# Editing a minibinder against a coral Apple domain-containing protein

The target is an Apple domain-containing protein from Scleractinia, the stony corals, and the sequence shown may be a single domain of it.

Target sequence: MVLTCRFPVLLTLCQMFSGLIAQHCSRQVSVYEMMLQRHIFKILIVETSNTLECLTACNDEKRCQSFNFVVSKNICEMNNRTKEARPEDFVLDSDRYYYGRVRNRVPLGSIPELPAESCKEIKASEGEQAVSGNYWFKSNLPKYAVLVHCDMKTEGKA

Starting binder, 90 residues: MSSSSSSSRKRWNKIFQDSNGNEIEITISLDALAAMSDEELEAYINRFLEEYERLLRENGSGDDGEEEYRAMAESVRQALREVRERARRQ

The predicted pose of the binder on its target:
Amino acid sequence: MVLTCRFPVLLTLCQMFSGLIAQHCSRQVSVYEMMLQRHIFKILIVETSNTLECLTACNDEKRCQSFNFVVSKNICEMNNRTKEARPEDFVLDSDRYYYGRVRNRVPLGSIPELPAESCKEIKASEGEQAVSGNYWFKSNLPKYAVLVHCDMKTEGKA
Amino acid sequence: MSSSSSSSRKRWNKIFQDSNGNEIEITISLDALAAMSDEELEAYINRFLEEYERLLRENGSGDDGEEEYRAMAESVRQALREVRERARRQ
């Protein structure tokens, strides 16, 4: 499913557009009844039944790329990947919703605490903003990362 | 002179980390914790541990997952039981 921005003719105010069209034309930062599985690195319970506390906690955590909010339990599950980086792990879950981090998100592979598994993964995660250079990758040793050069002009080609 | 003005700081926070860097972070008011029965506390702990077990399965922890789970569960249970007892004595 691709992002669509087609508007009905009746939409004449930005605020009304925000209410109705933003659900279709937003960057899809929040997705109901979906989760990113397999990439959770941190779990916390929040006291409110909304995502503001999760968002605040994610913004304070440099490894946080996205989170799953467990609606029935008020649990944040922070992910070290986005759905763009790992679409195969983005699955239905009726008790969760997914929120992709936008503000101050650390690019995948740019710090050793957030290592990548391939140059293609970095390109998928970062999109057109991915630049060629050295990135941190997972190694066979726990908690160690190694620098690998990625040529982004050739990655992600269709 | 009253020191009750510090009541907004009646929260406990702790981060539990496993050997792979996965974390459970718990923040809870001491009043809420002190008021929990044993059954309520166990249910509260199990909310975290069920999600942590899911994390371990999905991350492919393999044989080490049972040891990671057991160590995390022991740490979380011990810490919360101790803090609840301390809060009740306040």
């Amino acid at each position: 499913m691709v992002l669509t921005c087609r508007f009905p003719v009746l939409l004449t105010l930005c605020q009304m557009f925000s209410g109705l069209i933003a659900q279709h034309c937003s960057r899809q930062v929040s997705v109901y009844e979906m989760m990113l599985q397999r990439h959770i690195f941190k779990i916390l319970i929040v006291e409110t039944s909304n995502t503001l506390e999760c968002l605040t906690a994610c913004n304070d955590e440099k490894r946080c790329q996205s989170f799953n909010f467990v609606v029935s339990k008020n649990i944040c599950e922070m992910n070290n990947r986005t759905k763009e980086a790992r679409p195969e792990d983005f699955v239905l879950d009726s008790d969760r919703y997914y929120y992709g981090r936008v503000r101050n998100r650390v690019p995948l592979g740019s710090i050793p605490e957030l290592p990548a598994e391939s140059c293609k993964e970095i390109k998928a995660s970062e999109g057109e903003q991915a630049v060629s250079g050295n990135y941190w990758f997972k190694s066979n040793l726990p908690k160690y990362a190694v620098l690998v050069h990625c040529d982004m002009k050739t990655e992600g080609k269709a | 002179m009253s020191s009750s003005s510090s009541s907004s700081r009646k929260r406990w926070n702790k981060i539990f980390q496993d050997s792979n860097g996965n974390e459970i972070e718990i923040t809870i008011s001491l009043d809420a914790l002190a008021a929990m029965s044993d059954e309520e506390l166990e249910a509260y702990i199990n909310r975290f541990l069920e999600e942590y077990e899911r994390l371990l399965r999905e991350n492919g922890s393999g044989d080490d997952g049972e040891e990671e789970y057991r160590a995390m569960a022991e740490s979380v249970r011990q810490a919360l039981r101790e803090v609840r007892e301390r809060a009740r004595r306040q």

The site centers on a target strand running from F41 to I45. Target residues I40, I43, L44, I45 and I75 offer hydrophobic surface, bordered by charged residues including K42, E47, E53, R63, K73, E77 and R96. The starting binder pairs its second strand with that target strand through backbone hydrogen bonds and lays its second helix over the adjoining side chains.

All structures and outcomes here are computed, with nothing measured by experiment. Each mutant is made from, and compared with, the best design so far, called the parent.

## E23L and I24E

Q: What follows from E23L and I24E in the binder's second strand?

A: Predicted binding is greatly reduced. In the parent, E23 makes backbone hydrogen bonds with target F41 and I43 and salt bridges with target K42 and R63, while I24 grazes target I43. The mutant cannot be placed reliably on the target. Removing the bridging carboxylate and putting a charge beside hydrophobic surface could both contribute.

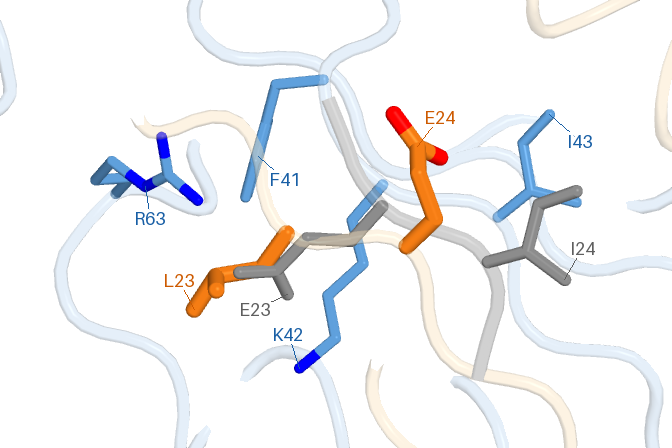
E23L and I24E, with old side chains in gray, new ones in orange, and target F41, K42, I43 and R63 in blue. In every panel, a dashed line is a polar contact in that particular model; only those that persist from model to model count as bonds in the text.

## E25Q and E51D

Q: How does the binder fare with E25Q in the strand and E51D in the helix?

A: Predicted affinity is higher, and this mutant becomes the parent. Q25 trades a salt bridge to target K42 for a hydrogen bond, adds packing against target L44 and extends the backbone pairing to target I45. The shorter D51 keeps the salt bridge to target R96 but loses the one to K73. Binder R47 also stops packing against target I45. Longer strand pairing may outweigh these losses, though neither edit is tested alone.

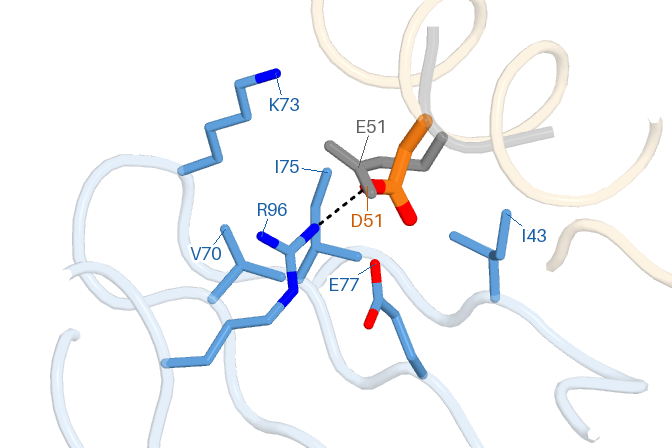
E51D among target I43, K73, I75, E77 and R96.

## E23D and L55M

Q: Where does a mutant with E23D and L55M rank?

A: It ranks lower than the parent. D23 keeps its backbone pairing and the salt bridge to target R63 but loses the bridge to K42, plausibly for lack of reach. M55 rests against target I40 and I43, as leucine does. Elsewhere, binder Q25, R54 and E58 lose interactions with target I45, M35 and R38, respectively.

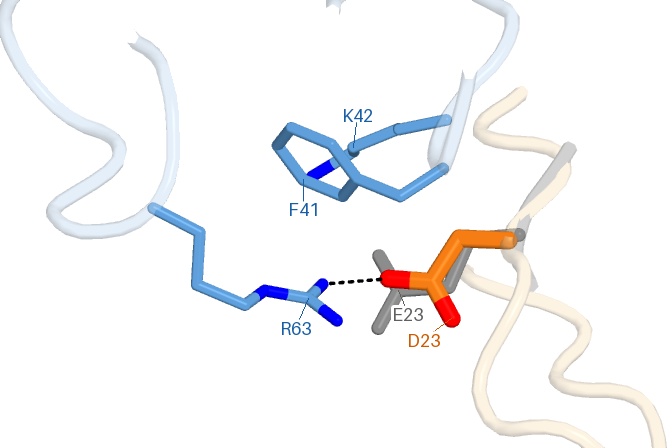
E23D beside target F41, K42 and R63.

## T27R and N59Q

Q: What do T27R and N59Q do together?

A: The mutant is expected to be a stronger binder, and both edits are carried forward. T27 only brushes target I45 and E47, whereas R27 packs against target L44, pairs with the I45 backbone and forms a salt bridge with E53. Arginine suits this spot with its long aliphatic stem and positive tip. Binder position 59 stays peripheral, and R54 loses its bridge to target D93. The contacts point to R27, without isolating it.

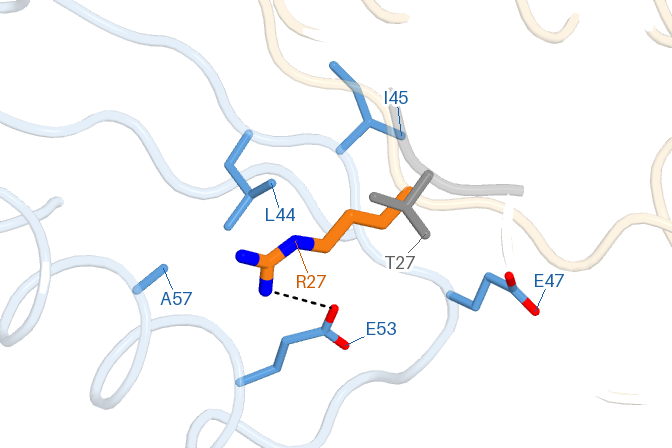
T27R with target L44, I45, E47 and E53.

## I24L and E50K

Q: What is the effect of I24L with the charge reversal E50K?

A: Predicted binding is essentially unchanged, so the parent stays. L24 packs against target I43 and I45, which isoleucine only skims. K50 gives up the salt bridge to target K73 and finds no lasting partner. A gain and a loss may cancel, or both may matter little.

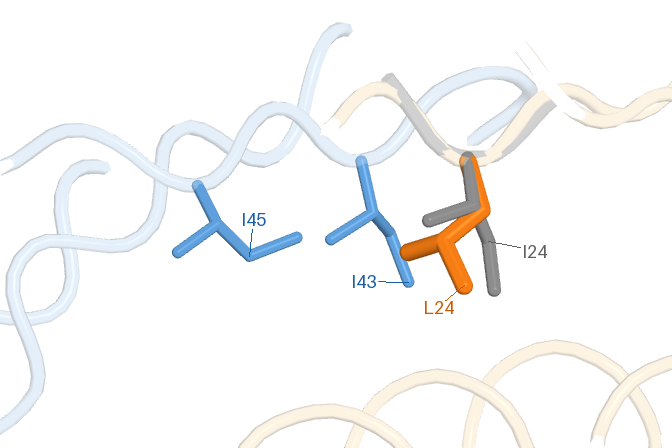
I24L next to target I43 and I45.

## S19G and R27N

Q: How do S19G, in a binder loop, and R27N compare with the parent?

A: Predicted affinity is lower. G19 loses the backbone hydrogen bond to target K143. The short, neutral N27 gives up arginine's contacts with target L44 and E53 and its backbone pairing with I45. Binder R11 also loses a salt bridge to target E53, so this end of the interface probably loosens.

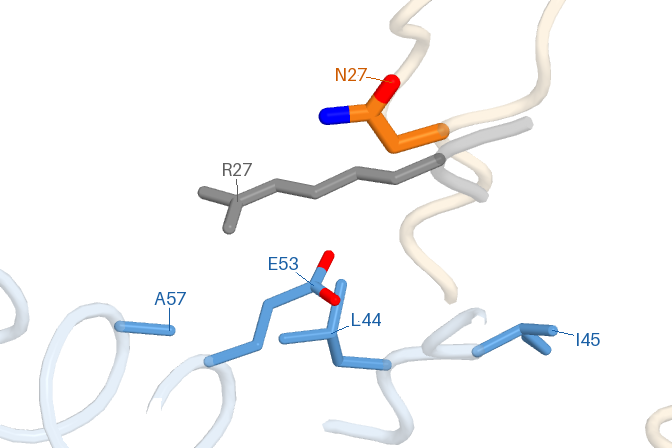
R27N near target L44, I45 and E53.

## R27Y and I28R

Q: What happens when R27Y and I28R move the arginine along by one position?

A: The pair is computed to be highly unfavorable. R28 keeps the packing against target E47 and adds a salt bridge to it, but Y27 makes only glancing contact, and binder positions 27 and 11 both lose their bridges to target E53. The new charge pair apparently cannot replace those bridges and the lost backbone pairing.

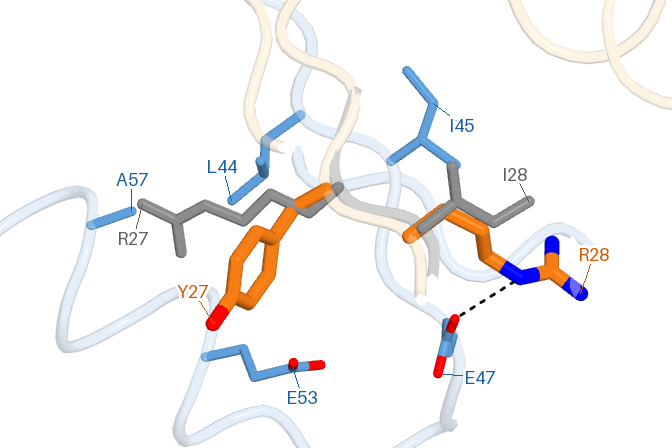
R27Y and I28R with target L44, I45, E47 and E53.

## R11F and R27M

Q: What comes of exchanging arginines for hydrophobic residues in R11F and R27M?

A: This mutant ranks far lower. M27 preserves both the packing against target L44 and the backbone pairing with I45, while F11 hardly reaches target E47. Both salt bridges to target E53 vanish, which suggests that positive charge matters here beyond packing.

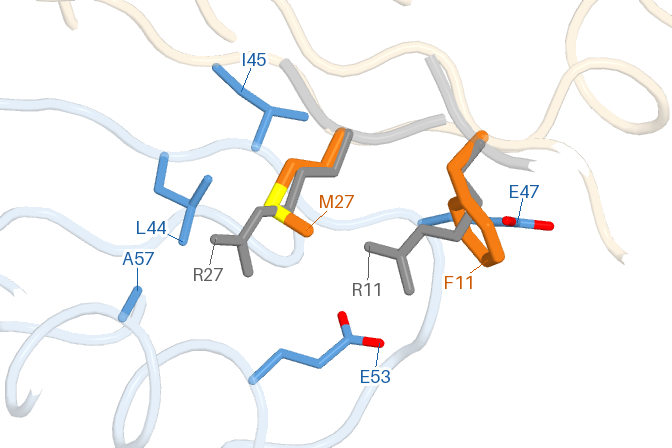
R11F and R27M near target L44, I45, E47 and E53.

## E23R and R47A

Q: How does the design respond to E23R and R47A?

A: Predicted affinity is much lower, and no dependable bound arrangement emerges. R23 would put a positive charge where glutamate bridges target K42 and R63, making repulsion a likely cause. A47 also removes the side chain that lies against target K73 and hydrogen-bonds to its backbone.

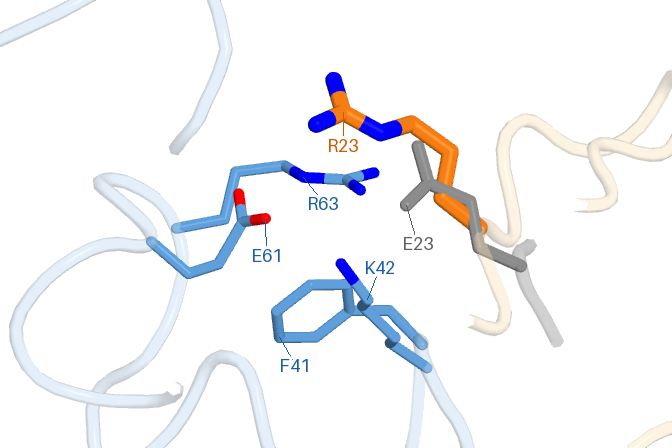
E23R laid onto the parent's pose, with target F41, K42, E61 and R63.

## R11V and I24F

Q: What do the strand edits R11V and I24F produce?

A: The mutant is expected to be a much weaker binder. V11 cannot keep the salt bridge to target E53. F24 packs against target I43, but binder G21 loses its backbone hydrogen bond to target R63, perhaps because the ring shifts the strand.

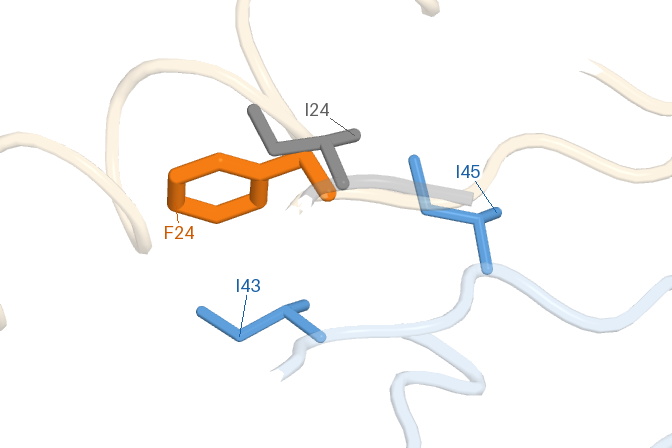
I24F beside target I43 and I45.

## G21I and I24W

Q: What is the result of G21I together with I24W?

A: Predicted binding is sharply reduced, and the binder's position becomes uncertain. In the parent, the G21 backbone hydrogen-bonds to target R63 and I24 lightly touches target I43 and I45. The added bulk may distort the pairing strand, though there are no reliable new contacts to confirm it.

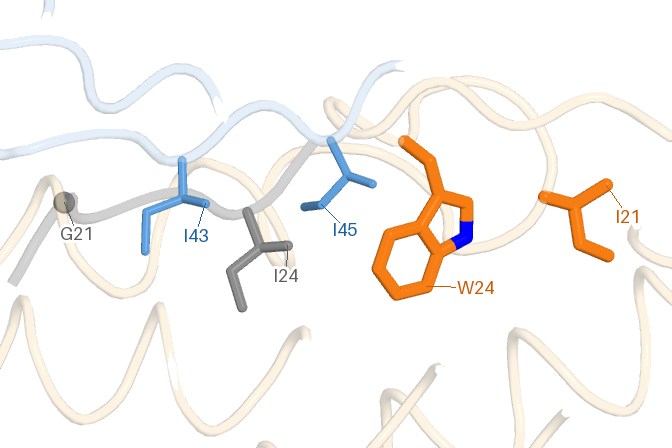
G21I and I24W laid onto the parent's pose, with target I43 and I45.

## R11N and Y44V

Q: Where do R11N and the helix edit Y44V leave the design?

A: It ranks far lower than the parent. N11 loses the salt bridge to target E53, and the smaller V44 no longer covers target I45. Binder R27 also loses its bonds to target I45 and E53, and G21 its bond to target R63. New interactions from binder R54 and E58 to target D93 and R38 apparently do not compensate.

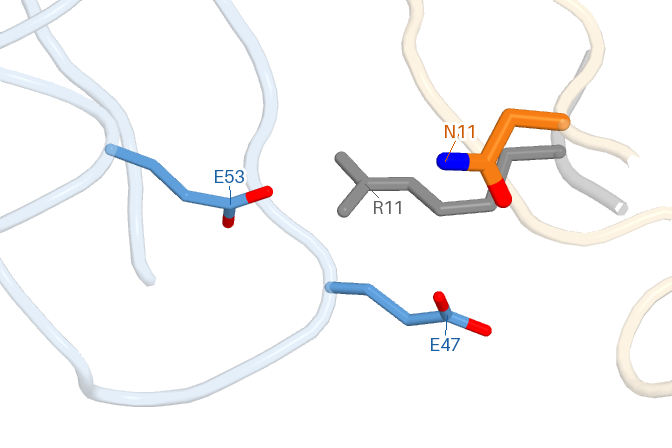
R11N near target E47 and E53.

## Q25G and L55V

Q: What happens when Q25G and L55V shrink side chains in the strand and helix?

A: Predicted affinity is about the same, and the parent is kept. G25 loses the side-chain contacts with target K42 and L44 but still pairs with the I43 and I45 backbone. V55 holds on to target I40 while releasing F41 and I43. At binder position 25, the backbone seems to matter more than glutamine's own contacts.

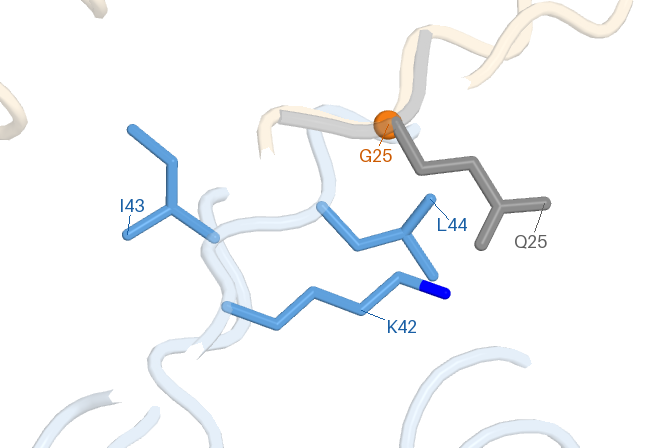
Q25G alongside target K42, I43 and L44.

## Q25M and S29E

Q: How do Q25M and S29E affect the design?

A: They are computed to be strongly unfavorable. M25 keeps its backbone pairing and the packing against target L44 but loses K42. E29 retains the backbone hydrogen bond to target E47 while bringing a like charge close to it, and binder R27 loses its bonds to target I45 and E53. Since the G25 mutant tolerates losing target K42, repulsion at binder position 29 is the likelier cause.

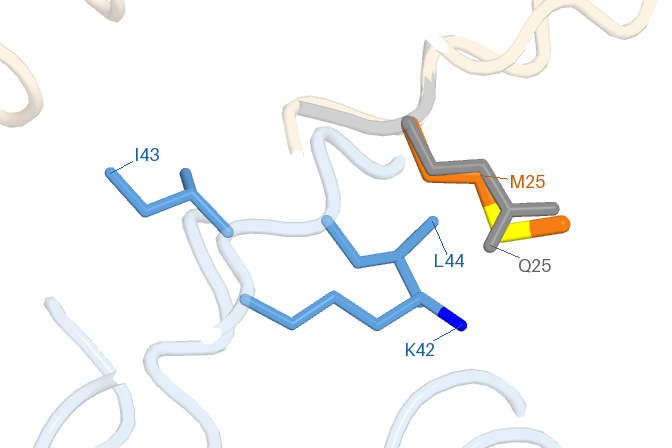
Q25M with target K42, I43 and L44.

## I24M and R27P

Q: What follows from combining I24M with R27P?

A: Predicted affinity is far lower. P27 still lies against target L44, but it has no backbone NH to donate in strand pairing and no charge, and the bonds to target I45 and E53 disappear. M24 only grazes target I43. Binder G21 and S29 lose their hydrogen bonds to target R63 and E47, suggesting disruption along the strand, although R54 regains its bridge to target D93.

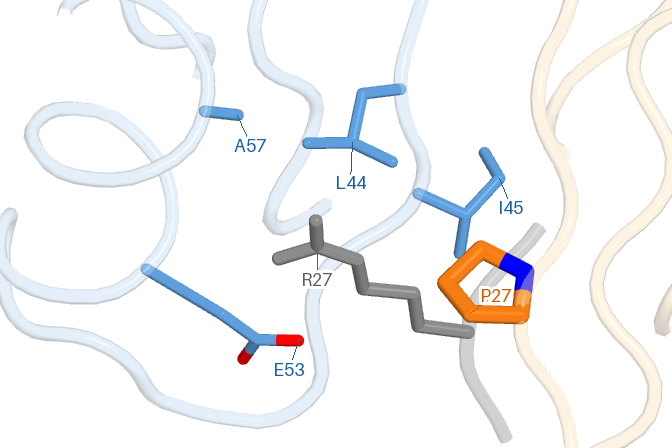
R27P beside target L44, I45 and E53.

## F48Y and D51E

Q: How does the binder fare with F48Y and D51E, which restores the starting glutamate?

A: It is expected to be a weaker binder. Y48 adds packing against target I43 and L44 and a hydrogen bond to the I45 backbone, and E51 recovers the bridge to target K73. However, binder Q25 and R27 lose their backbone pairing with target I45, and R27 its bridge to target E53. The tyrosine hydroxyl may compete with the binder's own strand for that backbone.

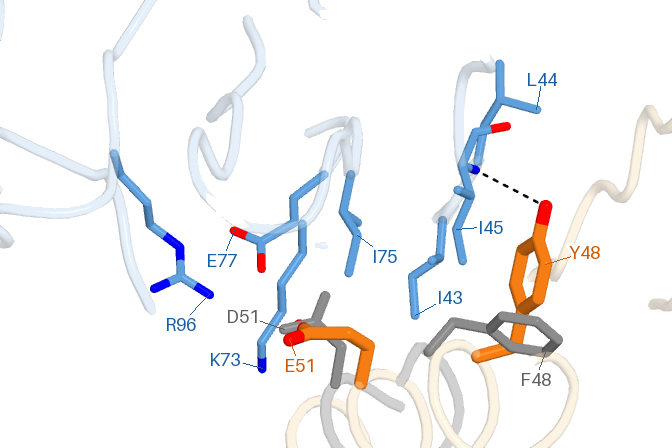
F48Y and D51E among target I43, L44, I45, K73 and R96.

## E23N and Y52N

Q: What is the effect of introducing asparagines through E23N and Y52N?

A: Predicted binding is greatly reduced, with no well-defined complex. Neutral N23 cannot form glutamate's salt bridges to target K42 and R63. Y52 scarcely meets target I43 in the parent, so any cost of replacing it may arise within the binder's fold.

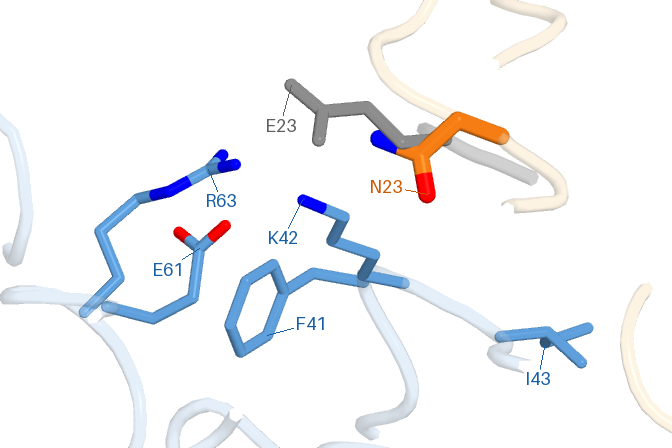
E23N near target F41, K42, I43, E61 and R63.

## Q25Y and I28T

Q: Where does the mutant carrying Q25Y and I28T rank?

A: It ranks far lower, and its placement on the target is unreliable. In the parent, Q25 lies against target K42 and L44, and I28 against target E47. Tyrosine might crowd the paired strands, or threonine might weaken packing, but the contacts do not settle the cause.

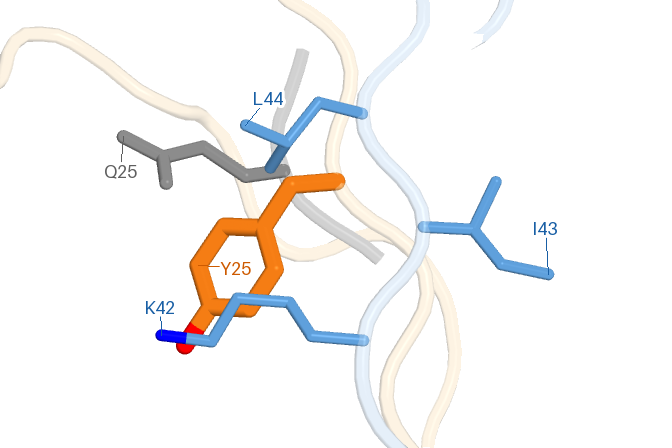
Q25Y next to target K42, I43 and L44.

## The resulting design

The best design overall carries E25Q, T27R, E51D and N59Q, and its predicted affinity is higher than that of the start. Its interface is modelled with confidence.

Final binder: MSSSSSSSRKRWNKIFQDSNGNEIQIRISLDALAAMSDEELEAYINRFLEDYERLLREQGSGDDGEEEYRAMAESVRQALREVRERARRQ

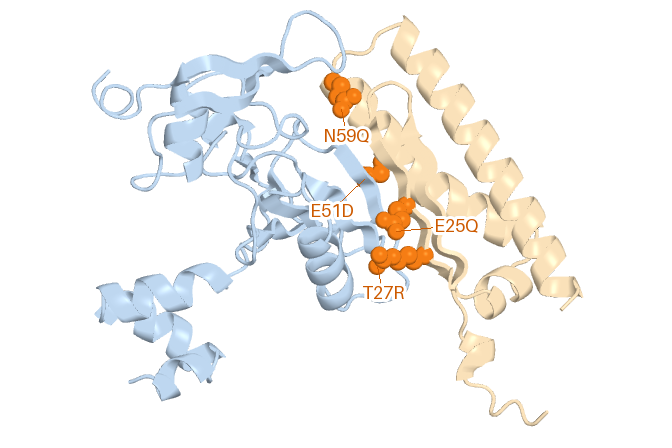
The final complex, with the target in pale blue, the binder in pale orange and side chains that differ from the start as orange spheres.

## What this target wants from a binder

The predictions favor a binder strand whose positions 23, 25 and 27 pair with the backbone of target F41, I43 and I45, with complementary charges at each end. At one end, they favor glutamate at binder position 23, long enough to bridge target K42 and R63. At the other, they favor arginines at binder positions 11 and 27, facing target E53. Because the edits come in pairs, these individual roles are inferences.

On the helix, the favored design covers target I45 with aromatic Y44 and F48, meets target I40 with hydrophobic L55, and bridges target R96 with D51. There appears to be some freedom at binder positions 50 and 55, and room for leucine at 24 or glycine at 25.

The predictions disfavor mutants that shorten, neutralize or reverse the binder's acid at 23, replace the arginine at 11 or 27, or bring an acid near target E47. They also disfavor those with aromatic bulk at binder positions 24 or 25, or proline at 27. Extra helix contacts appear to be a poor trade when they cost strand pairing and the salt bridges to target E53.